# Mutations in a two-helix minibinder against a cellobiose PTS IIB component

The starting design was a 65-residue minibinder that laid two helices against the cellobiose-specific IIB component of a Bacillota phosphotransferase system (PTS). All structures and outcomes described here were computed, and none was checked by experiment.

Target sequence: MNNQKEYTILLICSAGVSTGIIVKQMQHIADQRGLHAHIYSAPALLAEQIIQTQKLDALLIGPQSEYEINRLKDYLQVKAIPYTLIKKEDYETINGNAILDEAIELISNSN

Starting design: NISISEDDFRDFMAEFYMNAIRVIIYLRRRIRDGEASRREARRELRRFFDDFLEEFRDFMRRMPA

Structure prediction before any mutation:
Amino acid sequence: MNNQKEYTILLICSAGVSTGIIVKQMQHIADQRGLHAHIYSAPALLAEQIIQTQKLDALLIGPQSEYEINRLKDYLQVKAIPYTLIKKEDYETINGNAILDEAIELISNSN
Amino acid sequence: NISISEDDFRDFMAEFYMNAIRVIIYLRRRIRDGEASRREARRELRRFFDDFLEEFRDFMRRMPA
Repeated sequence: MNNQKEYTILLICSAGVSTGIIVKQMQHIADQRGLHAHIYSAPALLAEQIIQTQKLDALLIGPQSEYEINRLKDYLQVKAIPYTLIKKEDYETINGNAILDEAIELISNSN
Repeated sequence: NISISEDDFRDFMAEFYMNAIRVIIYLRRRIRDGEASRREARRELRRFFDDFLEEFRDFMRRMPA
């Protein structure tokens, strides 16, 4: 069990609070699925530091933080970290199941 | 369909508190390292709190009456 790779998934939004609620749901769902993942949130202002200092398998970006892609894309490309915007409908309805599926698909497609 | 519980509110406030601390530490480091001016750091901090207020208003609309 503990020999499986643990995925590290970061969600960001401007203050990191809405994504904090979402990651709680995502982590619970991942645990129920037997998926080994560490899912956490941060304010977008900290994203560059996290990308440069921590290993990430995926970055999911709140839909109101789309402008952060312009600032972050070069760092993400250098680190080969796949990233996407969270669908607005899933974000606004706090749909942790759909957002977790998007994260897993993102990681799978980048391998 | 989704309602926000009192436990969710407590988690919301804890996340905000921790994120505010992290942001302040980050901005102080950027000033110290010459990566940002004090005025730029103040502007970024104001934006962070303004964004929090928007997220807080959205959260409170989801709380039971």

Binder helix 1 ran from target Val17, Gly20 and Lys24 across to target Pro43, Leu45, Leu46 and Gln49. Helix 2 lay along the target's Ser14–Ser18 segment, where a loop enters a helix, and reached target Ile21 and Glu92. Each round mutated the parent, meaning the best design up to that point, and was compared with it.

## Round 1: Phe48Ala

Phe48Ala was predicted to be harmful. In helix 2, the phenyl ring had rested against target Ala15 and Pro43, whereas alanine made no lasting contact. A methyl group was probably too small to cover this nonpolar patch, and Phe48 was retained.

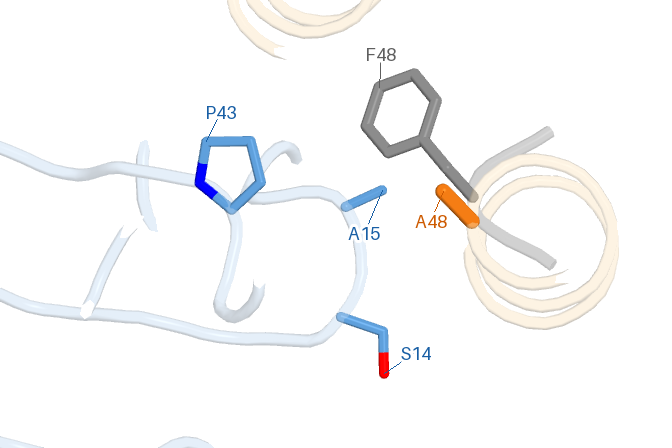
Phe48Ala near target Ser14, Ala15 and Pro43, with the old side chain in gray, the new one in orange and target residues in blue. Here and below, any dashes link polar atoms that lie close in one sampled model; the text goes by what most predictions agree on, which may be fewer bonds.

## Round 2: Arg29Thr

Arg29Thr was predicted to be harmless, though it brought no gain. The helix 1 arginine had only grazed target Gln49, and the shorter threonine lost even that. This peripheral contact apparently contributed little. The parent was unchanged.

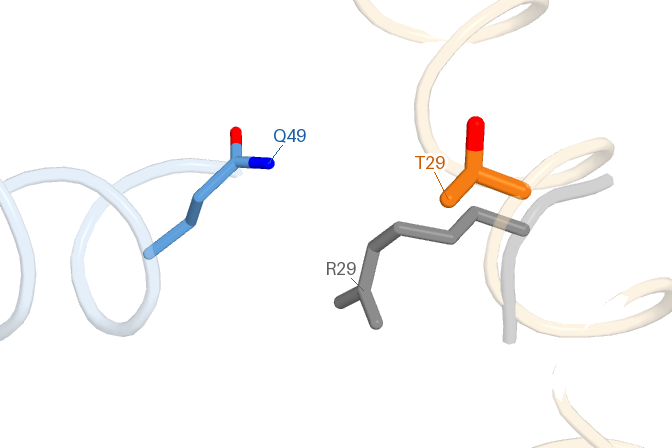
Arg29Thr beside target Gln49.

## Round 3: Asp8Leu

Asp8Leu was predicted to be helpful. Aspartate, early in helix 1, had no stable contact with the target, but leucine packed against target Ile21. Replacing a carboxylate with an aliphatic group likely extended the hydrophobic interface. Leu8 was carried forward.

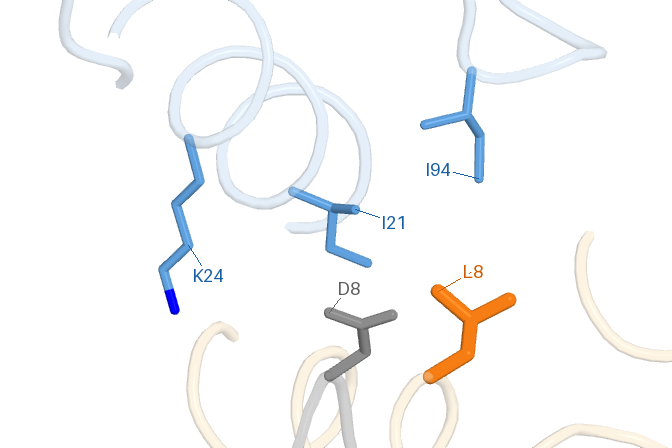
Asp8Leu with target Ile21, Lys24 and Ile94.

## Round 4: Glu55Gln

The prediction for Glu55Gln was strongly harmful. From helix 2, glutamate had packed against target Ala15 and hydrogen-bonded to the backbone of Ala15 and Ser18, as well as to the Ser18 side chain. Glutamine kept only the Ser18 backbone bond.

Backbone NH groups at the start of a helix often accommodate an anion. Because glutamine is similar in size but neutral, the result suggested that this site needed the carboxylate. Glu55 stayed.

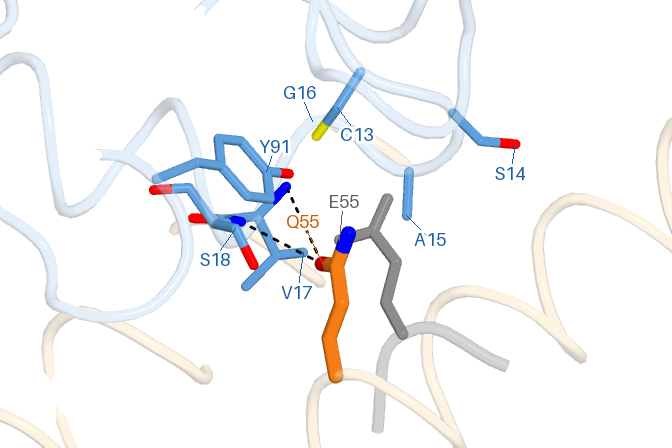
Glu55Gln against the target segment from Cys13 to Ser18.

## Round 5: Leu8Gly/Phe12Asp/Arg62Lys

Leu8Gly/Phe12Asp/Arg62Lys was predicted to be very harmful. Gly8 gave up leucine's contact with target Ile21, and Asp12 only brushed Ile21 where phenylalanine had covered both Val17 and Ile21. In helix 2, Lys62 lost arginine's backbone hydrogen bond to target Glu92.

Binder Glu15 also lost its contacts with target Val17, Gly20 and Lys24, and small packing gains elsewhere did not compensate. Stripping hydrophobic cover from helix 1 was a plausible cause, although the mutations could not be judged separately. None was kept.

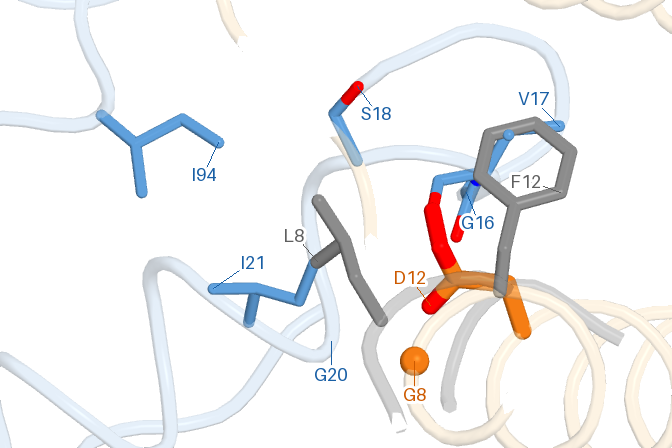
Phe12Asp and Leu8Gly near target Val17, Gly20 and Ile21.

## Round 6: Tyr26Phe

Tyr26Phe was predicted to be neutral. Both rings packed from helix 1 against target Leu45, Leu46 and Gln49, so the hydroxyl appeared dispensable. The parent kept tyrosine.

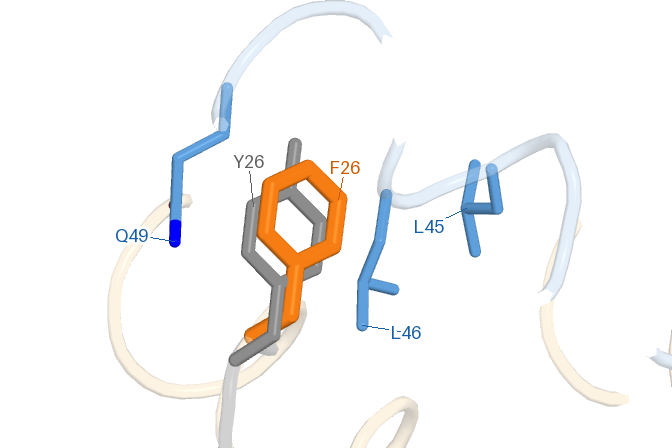
Tyr26Phe against target Leu45, Leu46 and Gln49.

## Round 7: Leu27Tyr/Asp51Asn/Glu55Leu

Leu27Tyr/Asp51Asn/Glu55Leu was predicted to be severely harmful, and the binder could no longer be placed reliably. In the parent, Leu27 had lightly touched target Leu45, Asp51 had rested on target Ser14, and Glu55 had hydrogen-bonded to target Ala15 and Ser18. Leucine's side chain cannot form such bonds, making position 55 a likely culprit, though the other mutations may have contributed. The variant was discarded.

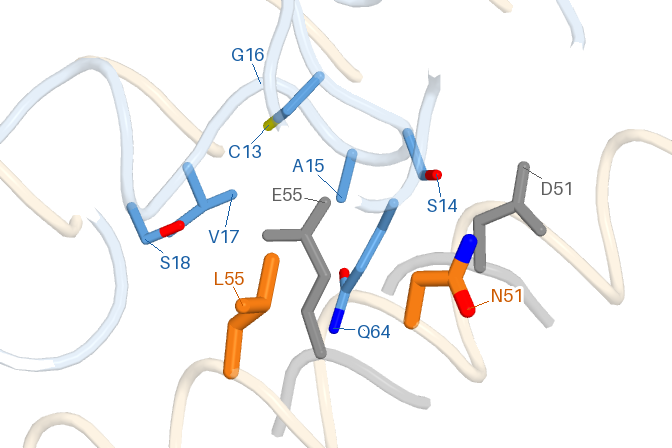
Glu55Leu and Asp51Asn beside the target's Cys13–Ser18 segment and Gln64.

## Round 8: Glu55Ser

On its own, Glu55Ser was predicted to be highly harmful. No dependable binding arrangement emerged once the glutamate's bonds to target Ala15 and Ser18 were removed. Serine is polar but short and uncharged. Together with the glutamine and leucine variants, it pointed to a need for negative charge within reach of the target backbone. Glu55 remained.

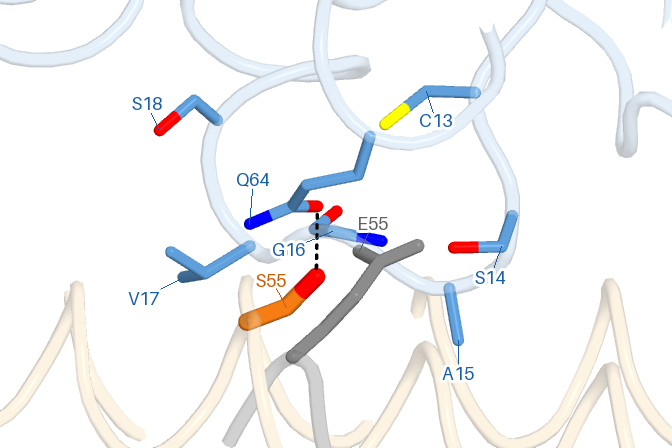
Glu55Ser with target Cys13 to Ser18 and Gln64.

## Round 9: Leu27Val/Arg29Tyr/Asp51His

A harmful effect was predicted for Leu27Val/Arg29Tyr/Asp51His. Val27 skimmed target Leu45 as leucine had, and His51 replaced aspartate against target Ser14. Tyr29 lost the hydrogen bond that arginine made to target Gln49 in this parent. Since Arg29Thr had been tolerated earlier, that loss was an unconvincing explanation, and the contacts left the cause open. The mutations were dropped.

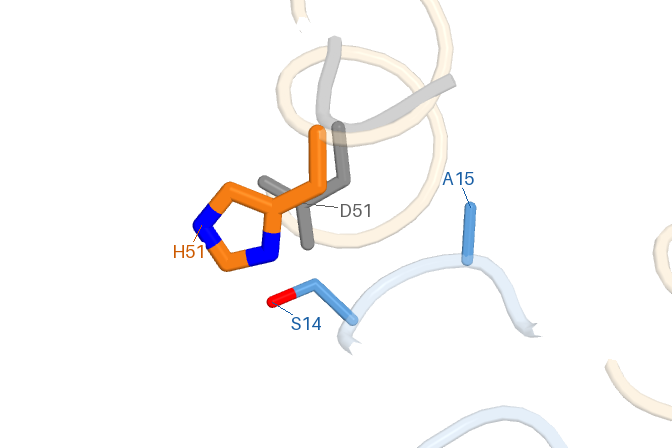
Asp51His near target Ser14 and Ala15.

## Round 10: Val23Met

Val23Met was predicted to be harmful. Valine, in the middle of helix 1, had packed against target Pro43 and Leu45, and methionine reached Leu46 as well. The contacts therefore did not explain the outcome, although a long, flexible side chain may have fitted less comfortably. Val23 was retained.

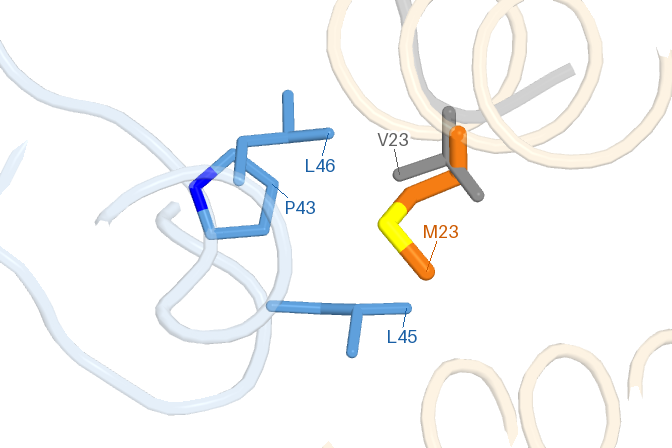
Val23Met among target Pro43, Leu45 and Leu46.

## Round 11: Arg38Glu

The charge reversal Arg38Glu was predicted to be harmless. Neither side chain engaged the target from this position in helix 2, which probably accounted for the indifference. With nothing gained, it was not adopted.

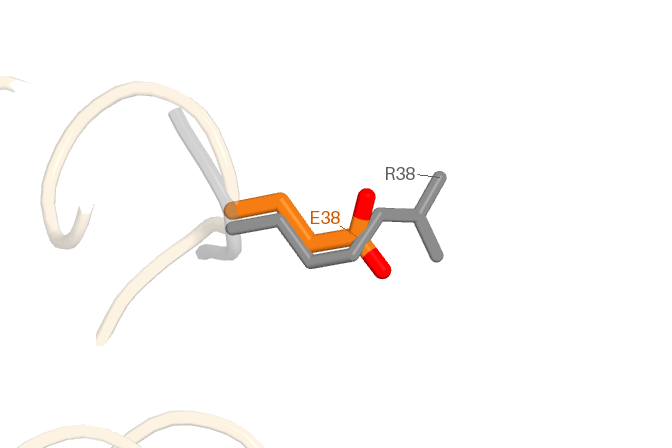
Arg38Glu, with no target residue near enough to be drawn.

## Round 12: Glu15Tyr

Glu15Tyr came out as harmful in the prediction. The helix 1 glutamate had packed against target Val17 and Gly20 and formed a salt bridge with Lys24. Tyrosine kept the packing, added target Ile21 and hydrogen-bonded to the Gly20 backbone, while binder Asp11 took over the salt bridge. These contacts gave no clear reason for a decline, but the ring may have been too bulky so close to the target helix. The parent stood.

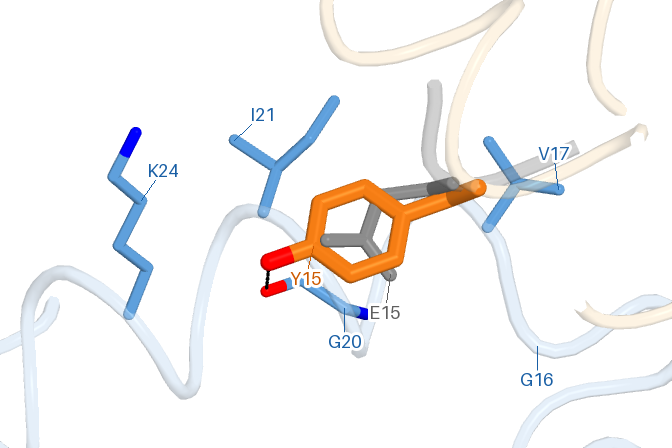
Glu15Tyr with target Val17, Gly20, Ile21 and Lys24.

## Round 13: Leu8Asn/Phe12Ser/Glu15Arg

Leu8Asn/Phe12Ser/Glu15Arg was also predicted to be harmful. Asn8 left target Ile21 and merely grazed Lys24, Ser12 kept only faint contact with target Val17 and Ile21, and Arg15 retained target Gly20 but lost Val17 and the salt bridge.

Further along helix 1, Asn19 lost its bond to the target's Gly16 backbone, and Arg22 detached from target Ser41 and Ala42. New contacts formed at target Ser14 and Ala15. Collectively, the polar replacements seemed ill suited to a hydrophobic patch, and none was carried forward.

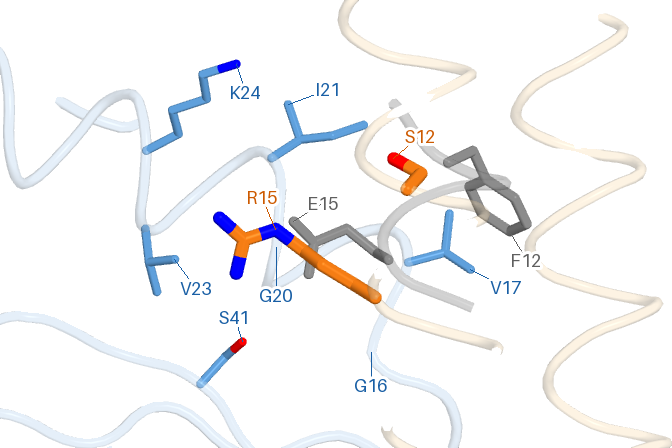
Glu15Arg and Phe12Ser near target Val17, Gly20, Ile21 and Lys24.

## Round 14: Asn19Phe/Tyr26Leu/Arg62Asn

Asn19Phe/Tyr26Leu/Arg62Asn was predicted to be very harmful, leaving the binder's placement uncertain. Asn19 had hydrogen-bonded to the backbone of target Ala15 and Gly16, Tyr26 had covered target Leu45, Leu46 and Gln49, and Arg62 had bonded to target Glu92. A phenyl ring at position 19 could not replace the amide's bonds and may have crowded the loop, but no mutation was tested alone. The parent was kept.

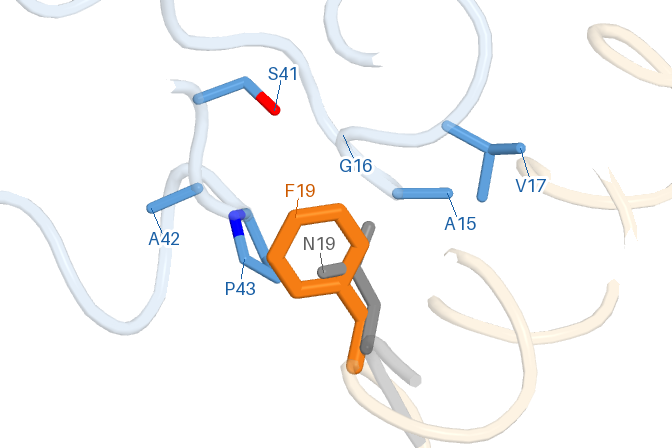
Asn19Phe near target Ala15, Gly16 and Pro43.

## Round 15: Glu15Ile

Glu15Ile was predicted to be helpful. Isoleucine preserved the packing against target Val17 and Gly20 and added Ile21. Binder Asp11 replaced the lost salt bridge to target Lys24, and binder Val23 gained contact with target Leu46. Tyrosine had touched the same residues with the opposite outcome, suggesting that a compact aliphatic shape suited the surface over Gly20. Ile15 entered the parent.

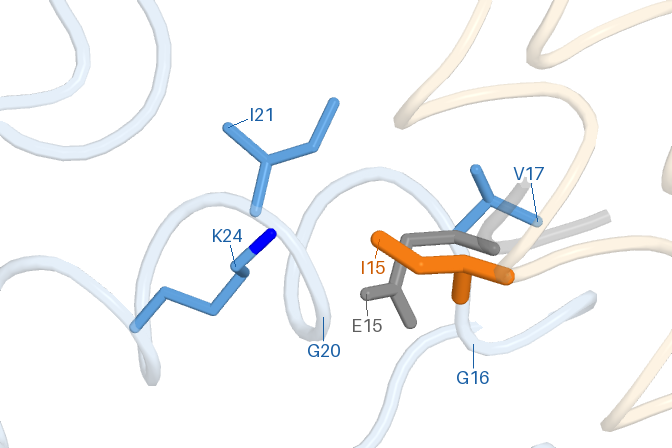
Glu15Ile against target Val17, Gly20, Ile21 and Lys24.

## Round 16: Phe12Tyr

Phe12Tyr was predicted to make no appreciable difference. Either ring packed against target Val17 and Ile21, although binder Val23 lost contact with target Leu46. The added hydroxyl seemed tolerable as long as the ring remained. Phe12 stayed.

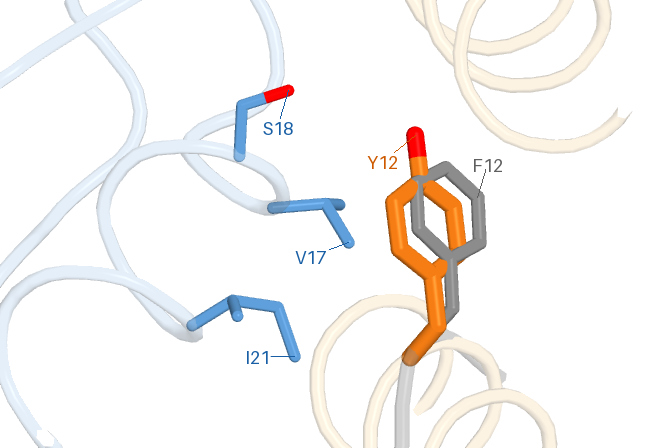
Phe12Tyr near target Val17, Ser18 and Ile21.

## Round 17: Tyr26Phe/Arg62Tyr/Pro64Ala

Together, Tyr26Phe/Arg62Tyr/Pro64Ala were predicted to be helpful. Phe26 kept tyrosine's contacts with target Leu45, Leu46 and Gln49. Where Arg62 had rested on target Glu92, Tyr62 packed against Thr93 and Ile94. Neither proline nor alanine at position 64 engaged the target, and binder Val23 lost its contact with target Leu46.

Tyr26Phe had been neutral in an earlier parent, so the gain may have come from the new aromatic packing or from removing a helix-disrupting proline. These possibilities were not separated, and all three mutations were carried forward.

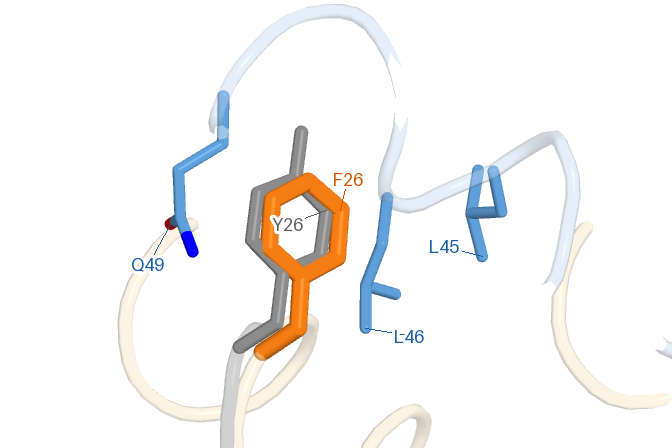
Tyr26Phe beside target Leu45, Leu46 and Gln49.

## Round 18: Phe52Ala

Despite the large loss of bulk, Phe52Ala was predicted to be harmless. The helix 2 ring had only brushed target Ala15 and Val17. Alanine still grazed Ala15, and binder Phe59 gained contact with target Ile21. Unlike Phe48, this ring apparently added little to the interface. The parent kept Phe52.

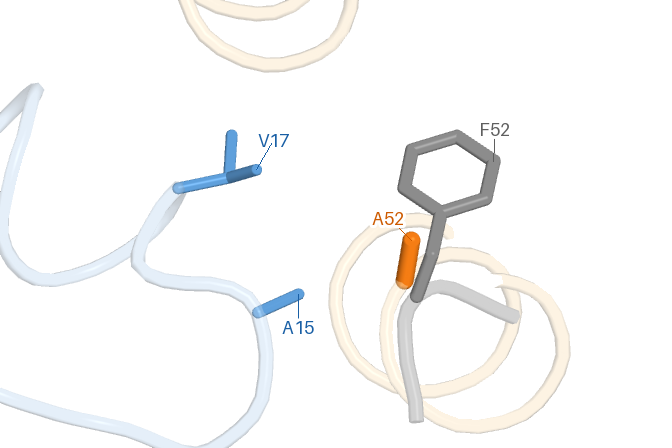
Phe52Ala near target Ala15 and Val17.

## Round 19: Asp51Ala

Asp51Ala was predicted to be helpful. Aspartate had packed against target Ser14, whereas alanine touched both Ser14 and Ala15. A small, helix-favoring residue may have sat closer to the loop while avoiding the cost of burying a charge. Ala51 was kept.

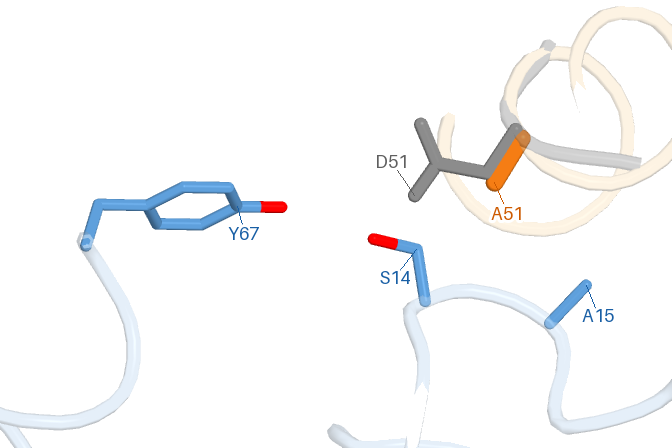
Asp51Ala with target Ser14, Ala15 and Tyr67.

## The final design

The best design overall was Asp8Leu/Glu15Ile/Tyr26Phe/Asp51Ala/Arg62Tyr/Pro64Ala. It was predicted to be a large improvement on the start, and its interface was modelled with confidence.

Final sequence: NISISEDLFRDFMAIFYMNAIRVIIFLRRRIRDGEASRREARRELRRFFDAFLEEFRDFMRYMAA

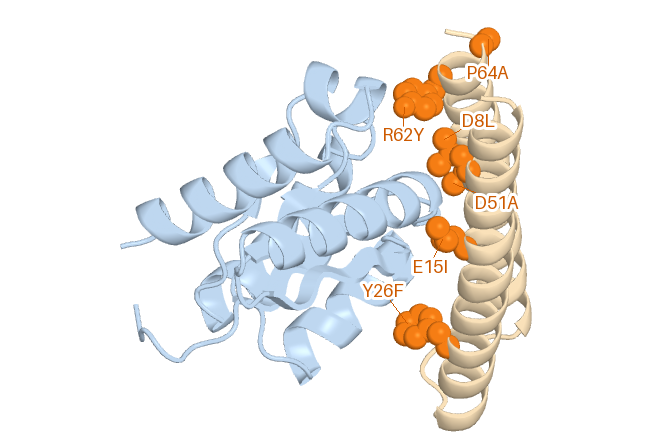
The final complex, with the target in pale blue, the binder in pale orange and side chains that differ from the start as orange spheres.

## What the target favors

The predictions most clearly favored glutamate at binder position 55, hydrogen-bonded into the target's Ser14–Ser18 segment. Every variant replacing it fared far worse. Binder Asn19 bonded to the same segment, though its importance was not isolated.

Around these polar contacts, the predictions favored well-fitted nonpolar side chains. Binder Leu8, an aromatic ring at 12 and Ile15 covered target Val17, Gly20 and Ile21, while binder Asp11 paired with target Lys24. Binder Phe48 and a compact Val23 suited the surface around target Pro43, and Ala51 suited target Ser14 and Ala15. Either phenylalanine or tyrosine served at position 26, against target Leu45 and Leu46. Binder Tyr62 on target Thr93 and Ile94 was supported only in combination. Positions 29, 38 and 52 each tolerated the single mutation tried there.

The changes to avoid, according to the predictions, were neutralizing Glu55, truncating Phe48, placing tyrosine at 15 or methionine at 23, and stripping the hydrophobic side chains from positions 8 and 12 together.